# Editing a minibinder against a MarR family regulator

The target is a MarR family transcriptional regulator from Nocardioides.

Target sequence: MTSDTAPPPAGGGDGWAALPGGDPDAVRHADVADHVAAIARELLGRHFPHDAVPLTANEVAVLRFVHRHPGATSGQAAAATGLQRSNLSTTLRALERQGLIERTHGEDARTVRLHATDRAEASTRAVRRQWSGLVAQALAEADVAEEDLATTLRVLAALEDGLRP

Starting minibinder: MSEEDVARKMFKQLKEYKEKSSKGSNPYWFMYDMIAQMYRGMKEEVEENGIKMSEEEFQKEFFKIFDEHKDEFIEAFEELAKEREKEEEQ

The two are predicted to dock like this:
């Protein structure tokens, strides 16, 4: 069926098994998406990290970019995050007010460059520590081999990269 | 103000926090944004009322109250996310 027809039947967690054509890869791809969504719901709501500075989604996206690209300009941050200029400006001000980024002048005094602060690094580490502990606890009774985890990380990274515009 | 009064105030302010959340975000980032906006709003309230609290003390108290009402907050966020999606589609 195309997008111009009725969607596939939905069911309580097994609606994806009714996908047209019976393609086993289509079922597994749908299951991956279902699991990612369910996990995201838990991590971003019920298990919100308590030991870090709470940030909005836009603030997380911008801070992550700046942390990975020290010295980037606001224009580069806008391009990478997809934020409109007004949203980016508001986000940068909020991050500065919270002490999570700072601006410096490069060799050209007209160029302003963005840097994540030590406070931002500490906050990022706290989130990663809490989520690492949550994941470890969630898997404690599961029989997950190290190679299974490594494969999972590789697949999820590939999926995330492929979904990026 | 008692913990119950604080929780009631947090619930009363949810529509204001919804308006501050990132537009177009999926419902899971919306909930994340709501928690961050609640935290920020309550921190501003503490500062405006001259209450002396370290950041660590505020963070512990905020999440204590949030956790005691967590299911109610999550349900309210989900309802607000649905309302926001309908508004954006129309």
């Amino acid at each position: 069926m195309t997008s111009d027809t009725a969607p596939p039947p939905a069911g309580g967690g097994d609606g994806w098994a009714a996908l047209p054509g019976g393609d086993p890869d289509a079922v597994r791809h749908a299951d991956v998406a279902d699991h990612v969504a369910a996990i995201a719901r838990e991590l971003l709501g019920r298990h919100f990290p308590h030991d870090a500075v709470p940030l909005t989604a836009n603030e997380v996206a911008v801070l992550r970019f700046v942390h990975r690209h020290p010295g980037a300009t606001s224009g580069q941050a806008a391009a990478a995050t997809g934020l409109q200029r007004s949203n980016l400006s508001t986000t940068l001000r909020a991050l500065e007010r919270q002490g999570l980024i700072e601006r410096t002048h490069g060799e050209d005094a007209r160029t302003v460059r963005l840097h994540a602060t030590d406070r931002a690094e500490a906050s990022t580490r706290a989130v990663r520590r809490q989520w690492s502990g949550l994941v470890a606890q969630a898997l404690a009774e599961a029989d997950v081999a190290e190679e299974d985890l490594a494969t999972t990380l590789r697949v999820l990274a590939a999926l995330e990269d492929g979904l990026r515009p | 103000m008692s913990e119950e009064d604080v929780a009631r105030k947090m619930f009363k302010q949810l529509k204001e926090y919804k308006e501050k959340s990132s537009k177009g975000s999926n419902p899971y980032w919306f909930m994340y944004d709501m928690i961050a906006q609640m935290y920020r709003g309550m921190k501003e309230e503490v500062e405006e009322n001259g209450i002396k609290m370290s950041e660590e003390e505020f963070q512990k108290e905020f999440f204590k109250i949030f956790d005691e009402h967590k299911d109610e907050f999550i349900e309210a966020f989900e309802e607000l996310a649905k309302e926001r999606e309908k508004e954006e589609e129309q």

Every structure and outcome here reflects a computed view of the interface, not a laboratory measurement.

## 1. Q59->Y + E78->W

Both edits lie in binder helix 3. Q59 hydrogen-bonds to the backbone of target H50 and A52, and E78 forms a salt bridge with target R41. Relative to the starting sequence, our first working design, the pair is predicted to strongly disfavor complex formation and is dropped.

No reliable pose emerges. Replacing two polar contacts with bulky rings may be the cause, but the edits cannot be judged separately.

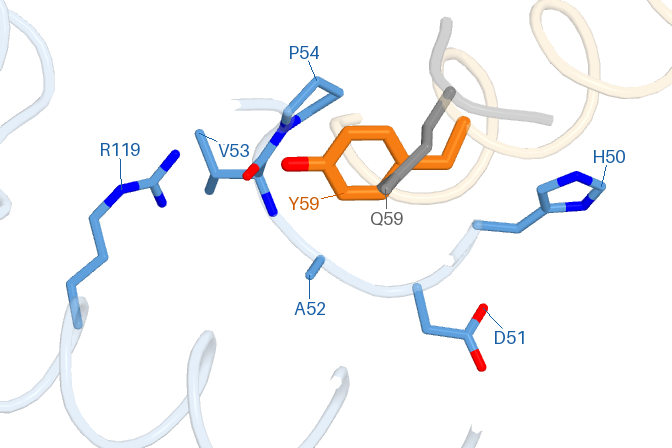
Q59->Y overlaid on the earlier pose near target H50, A52 and P54, with the old side chain gray, the new one orange and target residues blue. Each close-up shows one of several predicted models, with close polar atoms joined by dashes; the text counts only contacts that most of the models share.

## 2. Q59->F

This edit replaces only the glutamine that bonds to the target loop at H50 and A52. The variant is predicted to be a far poorer binder than the working design, so Q59 stays.

The binder cannot be placed with confidence. Phenylalanine has no amide to offer the loop's backbone, which suggests that this site needs a polar partner.

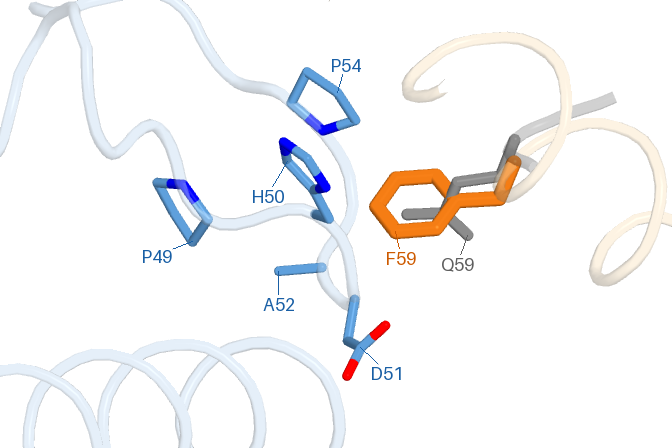
Q59->F overlaid on the earlier pose, beside target P49, H50, D51, A52 and P54.

## 3. A36->Q

A36, in binder helix 2, rests against target P54, L55 and T56. The computed verdict on glutamine is that it destabilizes binding, and alanine is retained.

The new contacts are uncertain. A methyl group probably lets the helix lie close to this loop, where a longer side chain would lack room.

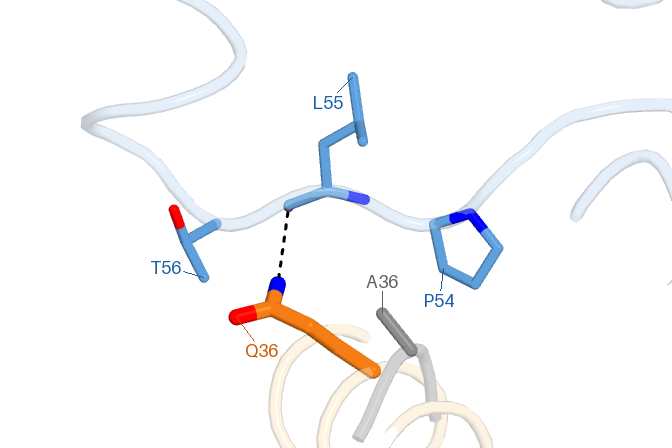
A36->Q beside target P54, L55 and T56.

## 4. Y39->V + R40->K

In binder helix 2, Y39 lies against target P54 and R40 makes a salt bridge with target E59. The pair is a large predicted loss for binding and is discarded.

There is no dependable pose to inspect. Valine may cover the proline less well than a ring does, and lysine, though still positive, may miss arginine's reach and geometry. Either edit could be responsible.

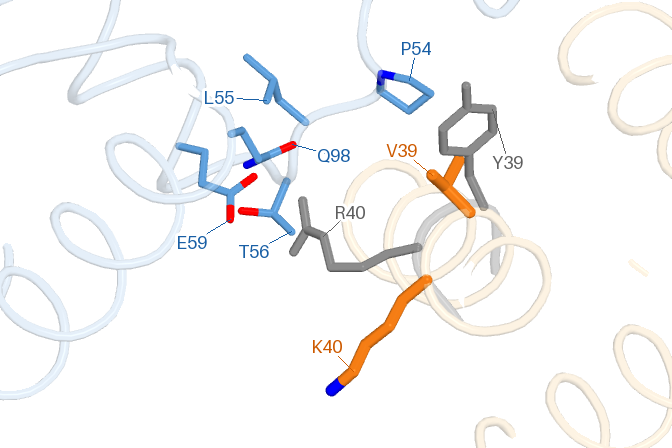
Y39->V + R40->K overlaid on the earlier pose, near target P54, E59 and Q98.

## 5. Y28->R + Q37->D

Y28, in binder helix 2, covers target A37, A40, R41 and L44, while binder Q37 only grazes target T56. Compared with the working design, these edits are expected to disfavor complex formation, and neither is kept.

The modelled arrangement is unreliable. Arginine may be ill suited to a largely nonpolar patch that also holds positive R41, but the aspartate could contribute too.

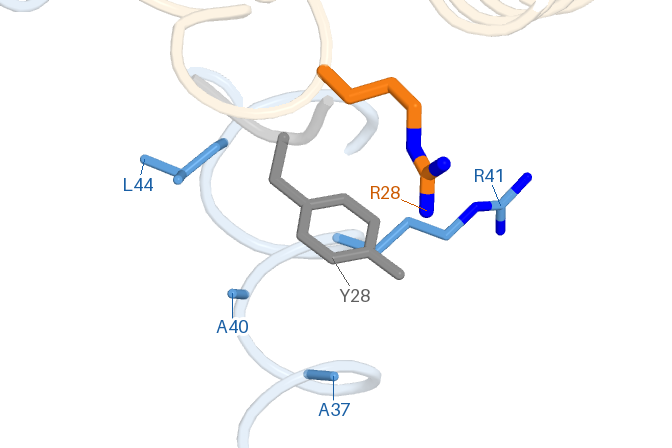
Y28->R overlaid on the earlier pose, facing target A37, A40, R41 and L44.

## 6. Y28->I

Isoleucine replaces the binder tyrosine that covers target A37, A40, R41 and L44. Predicted binding is on par with the working design, which remains unchanged.

I28 still meets target A37, A40 and L44, but loses R41. Elsewhere, binder W29 reaches target V60, and binder K43 is no longer near the like charge of target R119. An aromatic ring appears dispensable at position 28.

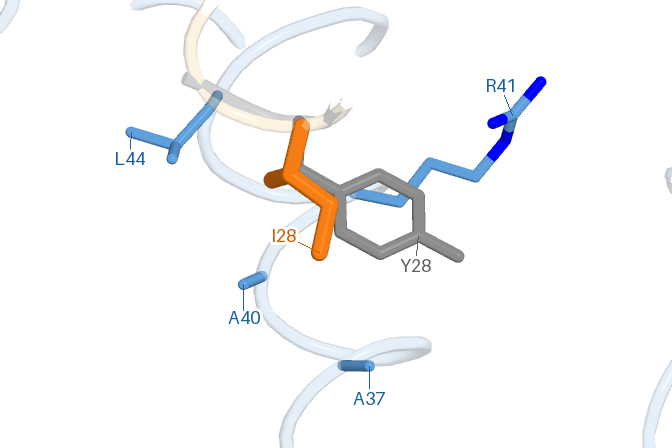
Y28->I against target A37, A40, R41 and L44.

## 7. W29->E

W29, in binder helix 2, contacts target L44 and A57. The prediction classes glutamate as stabilizing for binding, and this variant becomes the working design.

E29 keeps only the A57 contact. Binder I35 trades target G45 for P54, and binder Y39 gains target V53. Binder K43 loses its proximity to target R119, while binder Q59 gives up its hydrogen bond to target A52. Glutamate forms no new salt bridge, so the benefit may come from the helix settling differently once the large indole is gone.

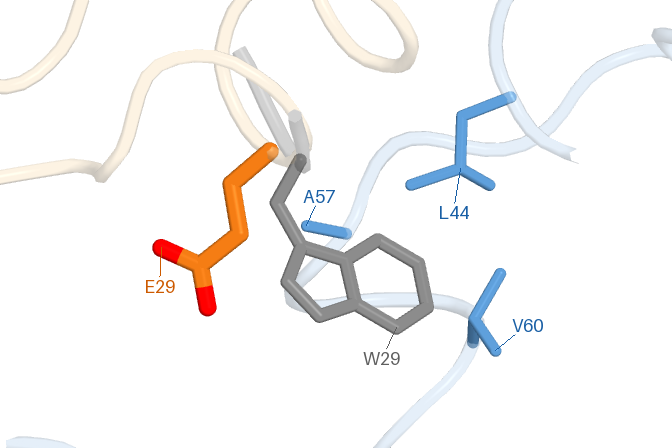
W29->E near target L44, A57 and V60.

## 8. Q59->F

With E29 in place, binder Q59 hydrogen-bonds to the backbone of target H50 and leans on A52. Phenylalanine is a large computed loss for binding in this background too, and is rejected.

F59 lies against target A52 and V53, but the hydrogen bond is gone, and binder I74 loses target G45. Nonpolar contact apparently cannot substitute for the amide's bond to the loop.

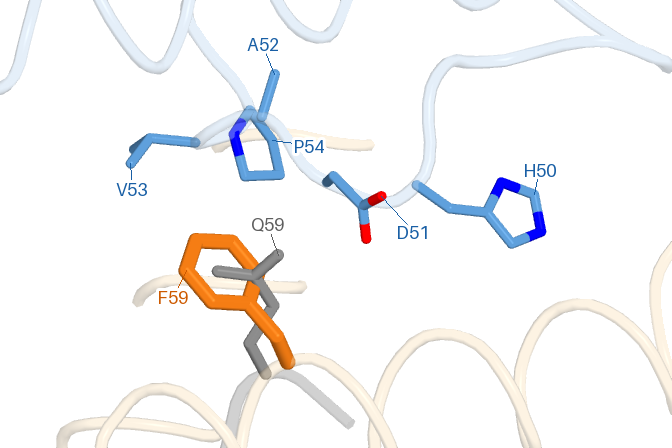
Q59->F beside the target loop from H50 to P54.

## 9. D33->V

D33, in binder helix 2, touches target T56 and hydrogen-bonds to the backbone of A57. Relative to the working design, valine is predicted to strongly disfavor complex formation, so D33 stays.

The variant has no trustworthy pose. Valine's side chain cannot accept a hydrogen bond, and losing that anchor is a plausible explanation.

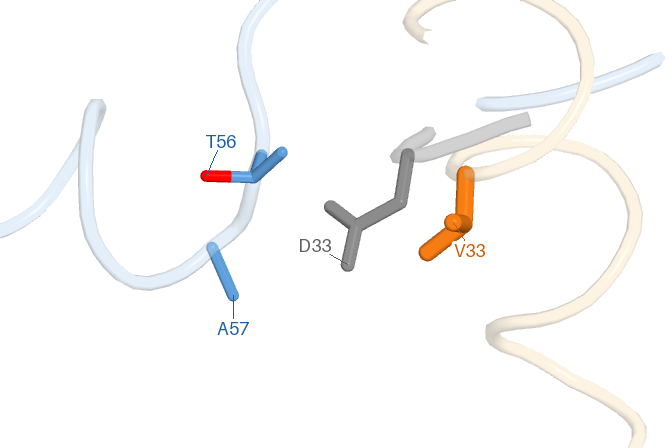
D33->V next to target T56 and A57.

## 10. Y28->Q

Binder Y28 now hydrogen-bonds to the backbone of target A37 and rests on A40, R41 and L44. With glutamine, the binder is expected to bind about as well as the working design, and the edit is not adopted.

Q28 retains only target L44. Shedding so much contact at no evident cost suggests that the tyrosine contributes little overall.

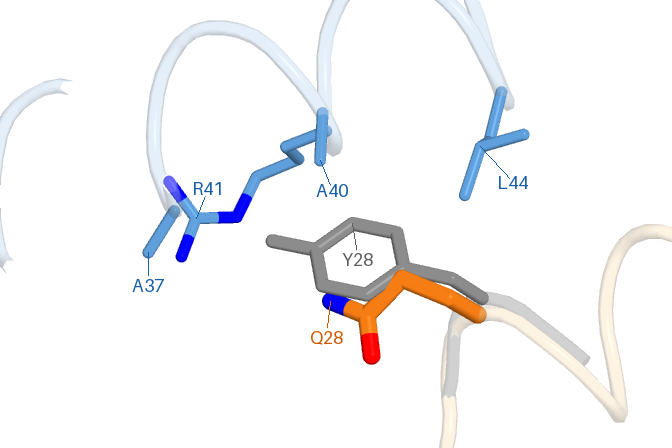
Y28->Q facing target A37, A40, R41 and L44.

## 11. Y32->H + R40->L

In binder helix 2, Y32 sits against target L44 and F48, and R40 pairs with target E59. The computed verdict is destabilizing for binding, and both edits are set aside.

H32 keeps both contacts and adds a hydrogen bond to the backbone of target L55. L40 meets target A94 and Q98 in place of the salt bridge. Binder K43 and E47 gain polar contacts with target Q98 and R97, respectively, but binder Q59 loses its bond to target H50, and binder Y28 and I35 lose target L44 and F48. The losses may outweigh the gains, though neither edit can be singled out.

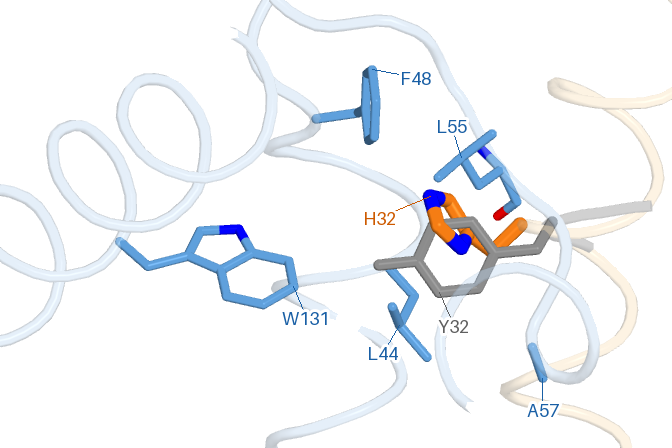
Y32->H among target L44, F48, L55, A57 and W131.

## 12. Y32->M

Here binder Y32, which contacts target L44 and F48, changes alone. Methionine is a predicted gain for binding and joins E29 in the working design.

M32 keeps target L44, leaves F48 and reaches A57 and V60. Its flexible, nonpolar chain probably fits this hydrophobic surface better than a rigid ring does.

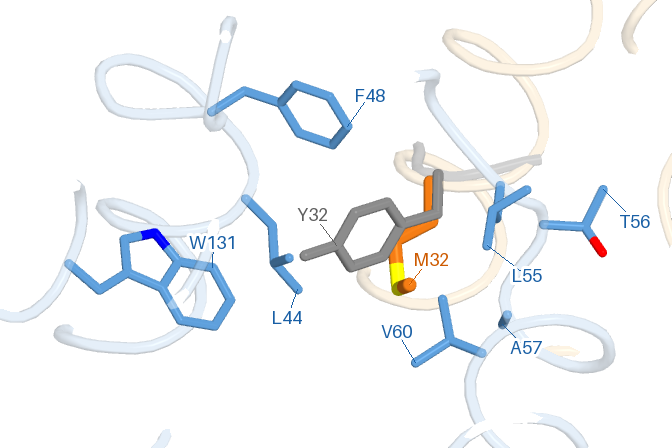
Y32->M among target L44, F48, A57 and V60.

## 13. R40->V

Binder R40 still forms its salt bridge with target E59. Against the working design, valine is modelled as disfavoring complex formation, so arginine remains.

V40 only brushes target Q98. This single edit supports the inference that a long, positive side chain is useful here, consistent with the earlier variant containing L40.

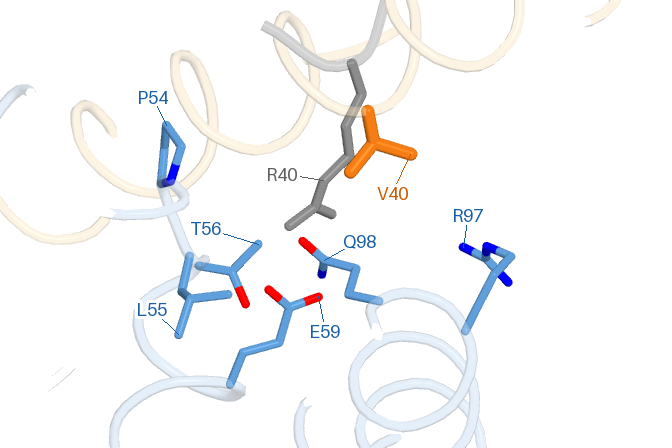
R40->V near target T56, E59, R97 and Q98.

## 14. Y28->M + Y39->T

Binder Y28 bonds to the backbone of target A37 and covers A37, A40, R41 and L44. Binder Y39 lies over target V53 and P54. The variant is predicted to bind far more poorly than the working design and is dropped.

Its placement is too uncertain to assign contacts. Position 28 has tolerated isoleucine and glutamine, whereas both variants that shorten Y39 fare badly. Suspicion therefore falls on Y39->T, although no variant isolates it.

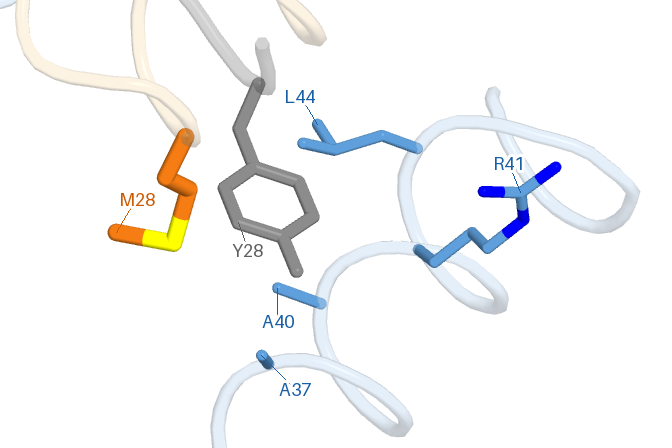
Y28->M beside target A37, A40, R41 and L44.

## 15. Q37->K

Q37, in binder helix 2, makes only glancing contact with target T56. The prediction judges lysine destabilizing for binding, and glutamine is kept.

K37 touches T56 just as lightly, while binder loop residue S22 loses its hydrogen bond to target N58. That loss may matter, but the local contacts do not explain the result.

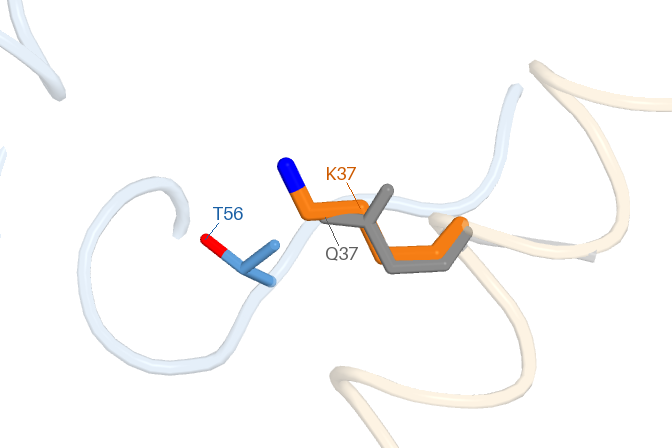
Q37->K next to target T56.

## 16. D5->E + Y28->I

D5, in binder helix 1, has no persistent contact with the target. Binder Y28 spans target A37, A40, R41 and L44 and bonds to the A37 backbone. Together the edits are a computed gain for binding, and both enter the working design.

E5 also lacks a lasting contact, and I28 merely skims the tyrosine's patch. Binder Q59 regains its hydrogen bond to the backbone of target A52, which may help. Y28->I alone is neutral in an earlier background and D5->E is untested alone, so neither can take the credit.

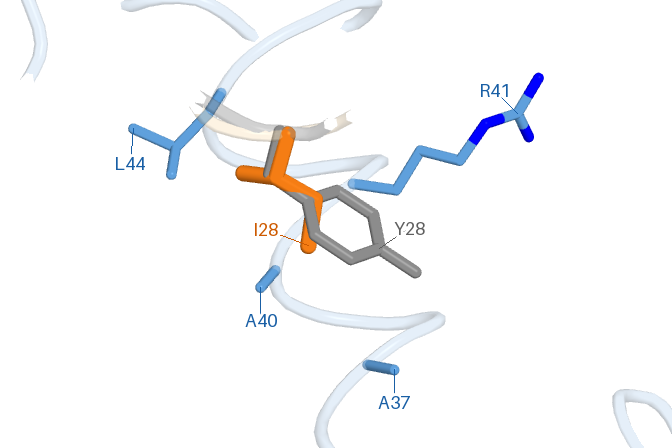
Y28->I near target A37, A40, R41 and L44.

## 17. I35->R

I35, in binder helix 2, nestles against target F48 and P54. Relative to the working design, arginine is predicted to disfavor complex formation and is not carried forward.

R35 keeps both contacts and hydrogen-bonds to the backbone of target L44. Binder M31 also reaches L44, but binder S22 loses its bond to target N58. Placing a charge among nonpolar residues may cost more than the added contacts return.

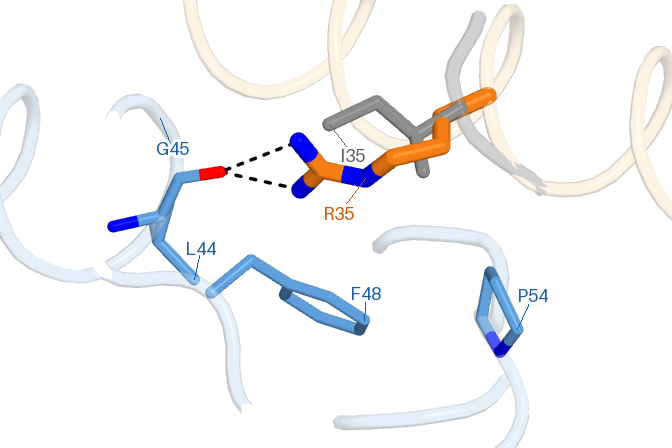
I35->R among target L44, G45, F48 and P54.

## What this target wants from a binder

The best design overall is variant 16, carrying D5->E + Y28->I + W29->E + Y32->M. It is predicted to bind far better than the start, and its interface is modelled with confidence.

Final sequence: MSEEEVARKMFKQLKEYKEKSSKGSNPIEFMMDMIAQMYRGMKEEVEENGIKMSEEEFQKEFFKIFDEHKDEFIEAFEELAKEREKEEEQ

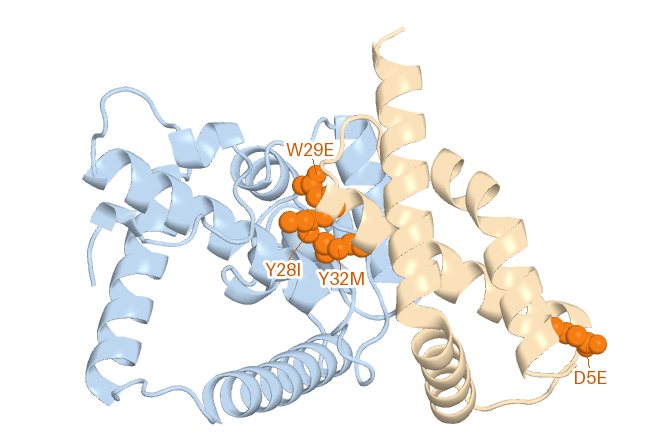
The whole final complex, with the target pale blue, the binder pale orange and side chains that differ from the start as orange spheres.

The predictions favor a binder whose helix 2 fits closely against the target's nonpolar surface. That means flexible methionine at 32 for target L44, A57 and V60, a hydrophobic residue at 35 for target F48 and P54, and small alanine at 36 against target P54 to T56. A ring at 39 over target V53 and P54 probably helps, though the evidence comes from paired edits. At 29, glutamate is preferred to tryptophan, while 28 tolerates isoleucine or glutamine.

They also favor three polar anchors on the binder: aspartate at 33 for the backbone of target A57, glutamine at 59 for the backbone of target H50 and A52, and arginine at 40 for target E59. In the final model, binder F63 also rests on target F48, H50 and P54, and binder E55, D71 and E78 pair with target R119, R46 and R41, respectively, but none of these is tested alone.

The predictions argue against making the three anchors hydrophobic, enlarging binder A36, or introducing positive charge at binder positions 35 and 37. They also caution against judging an edit by added contacts alone, since a variant can gain a hydrogen bond and still be predicted to bind more weakly.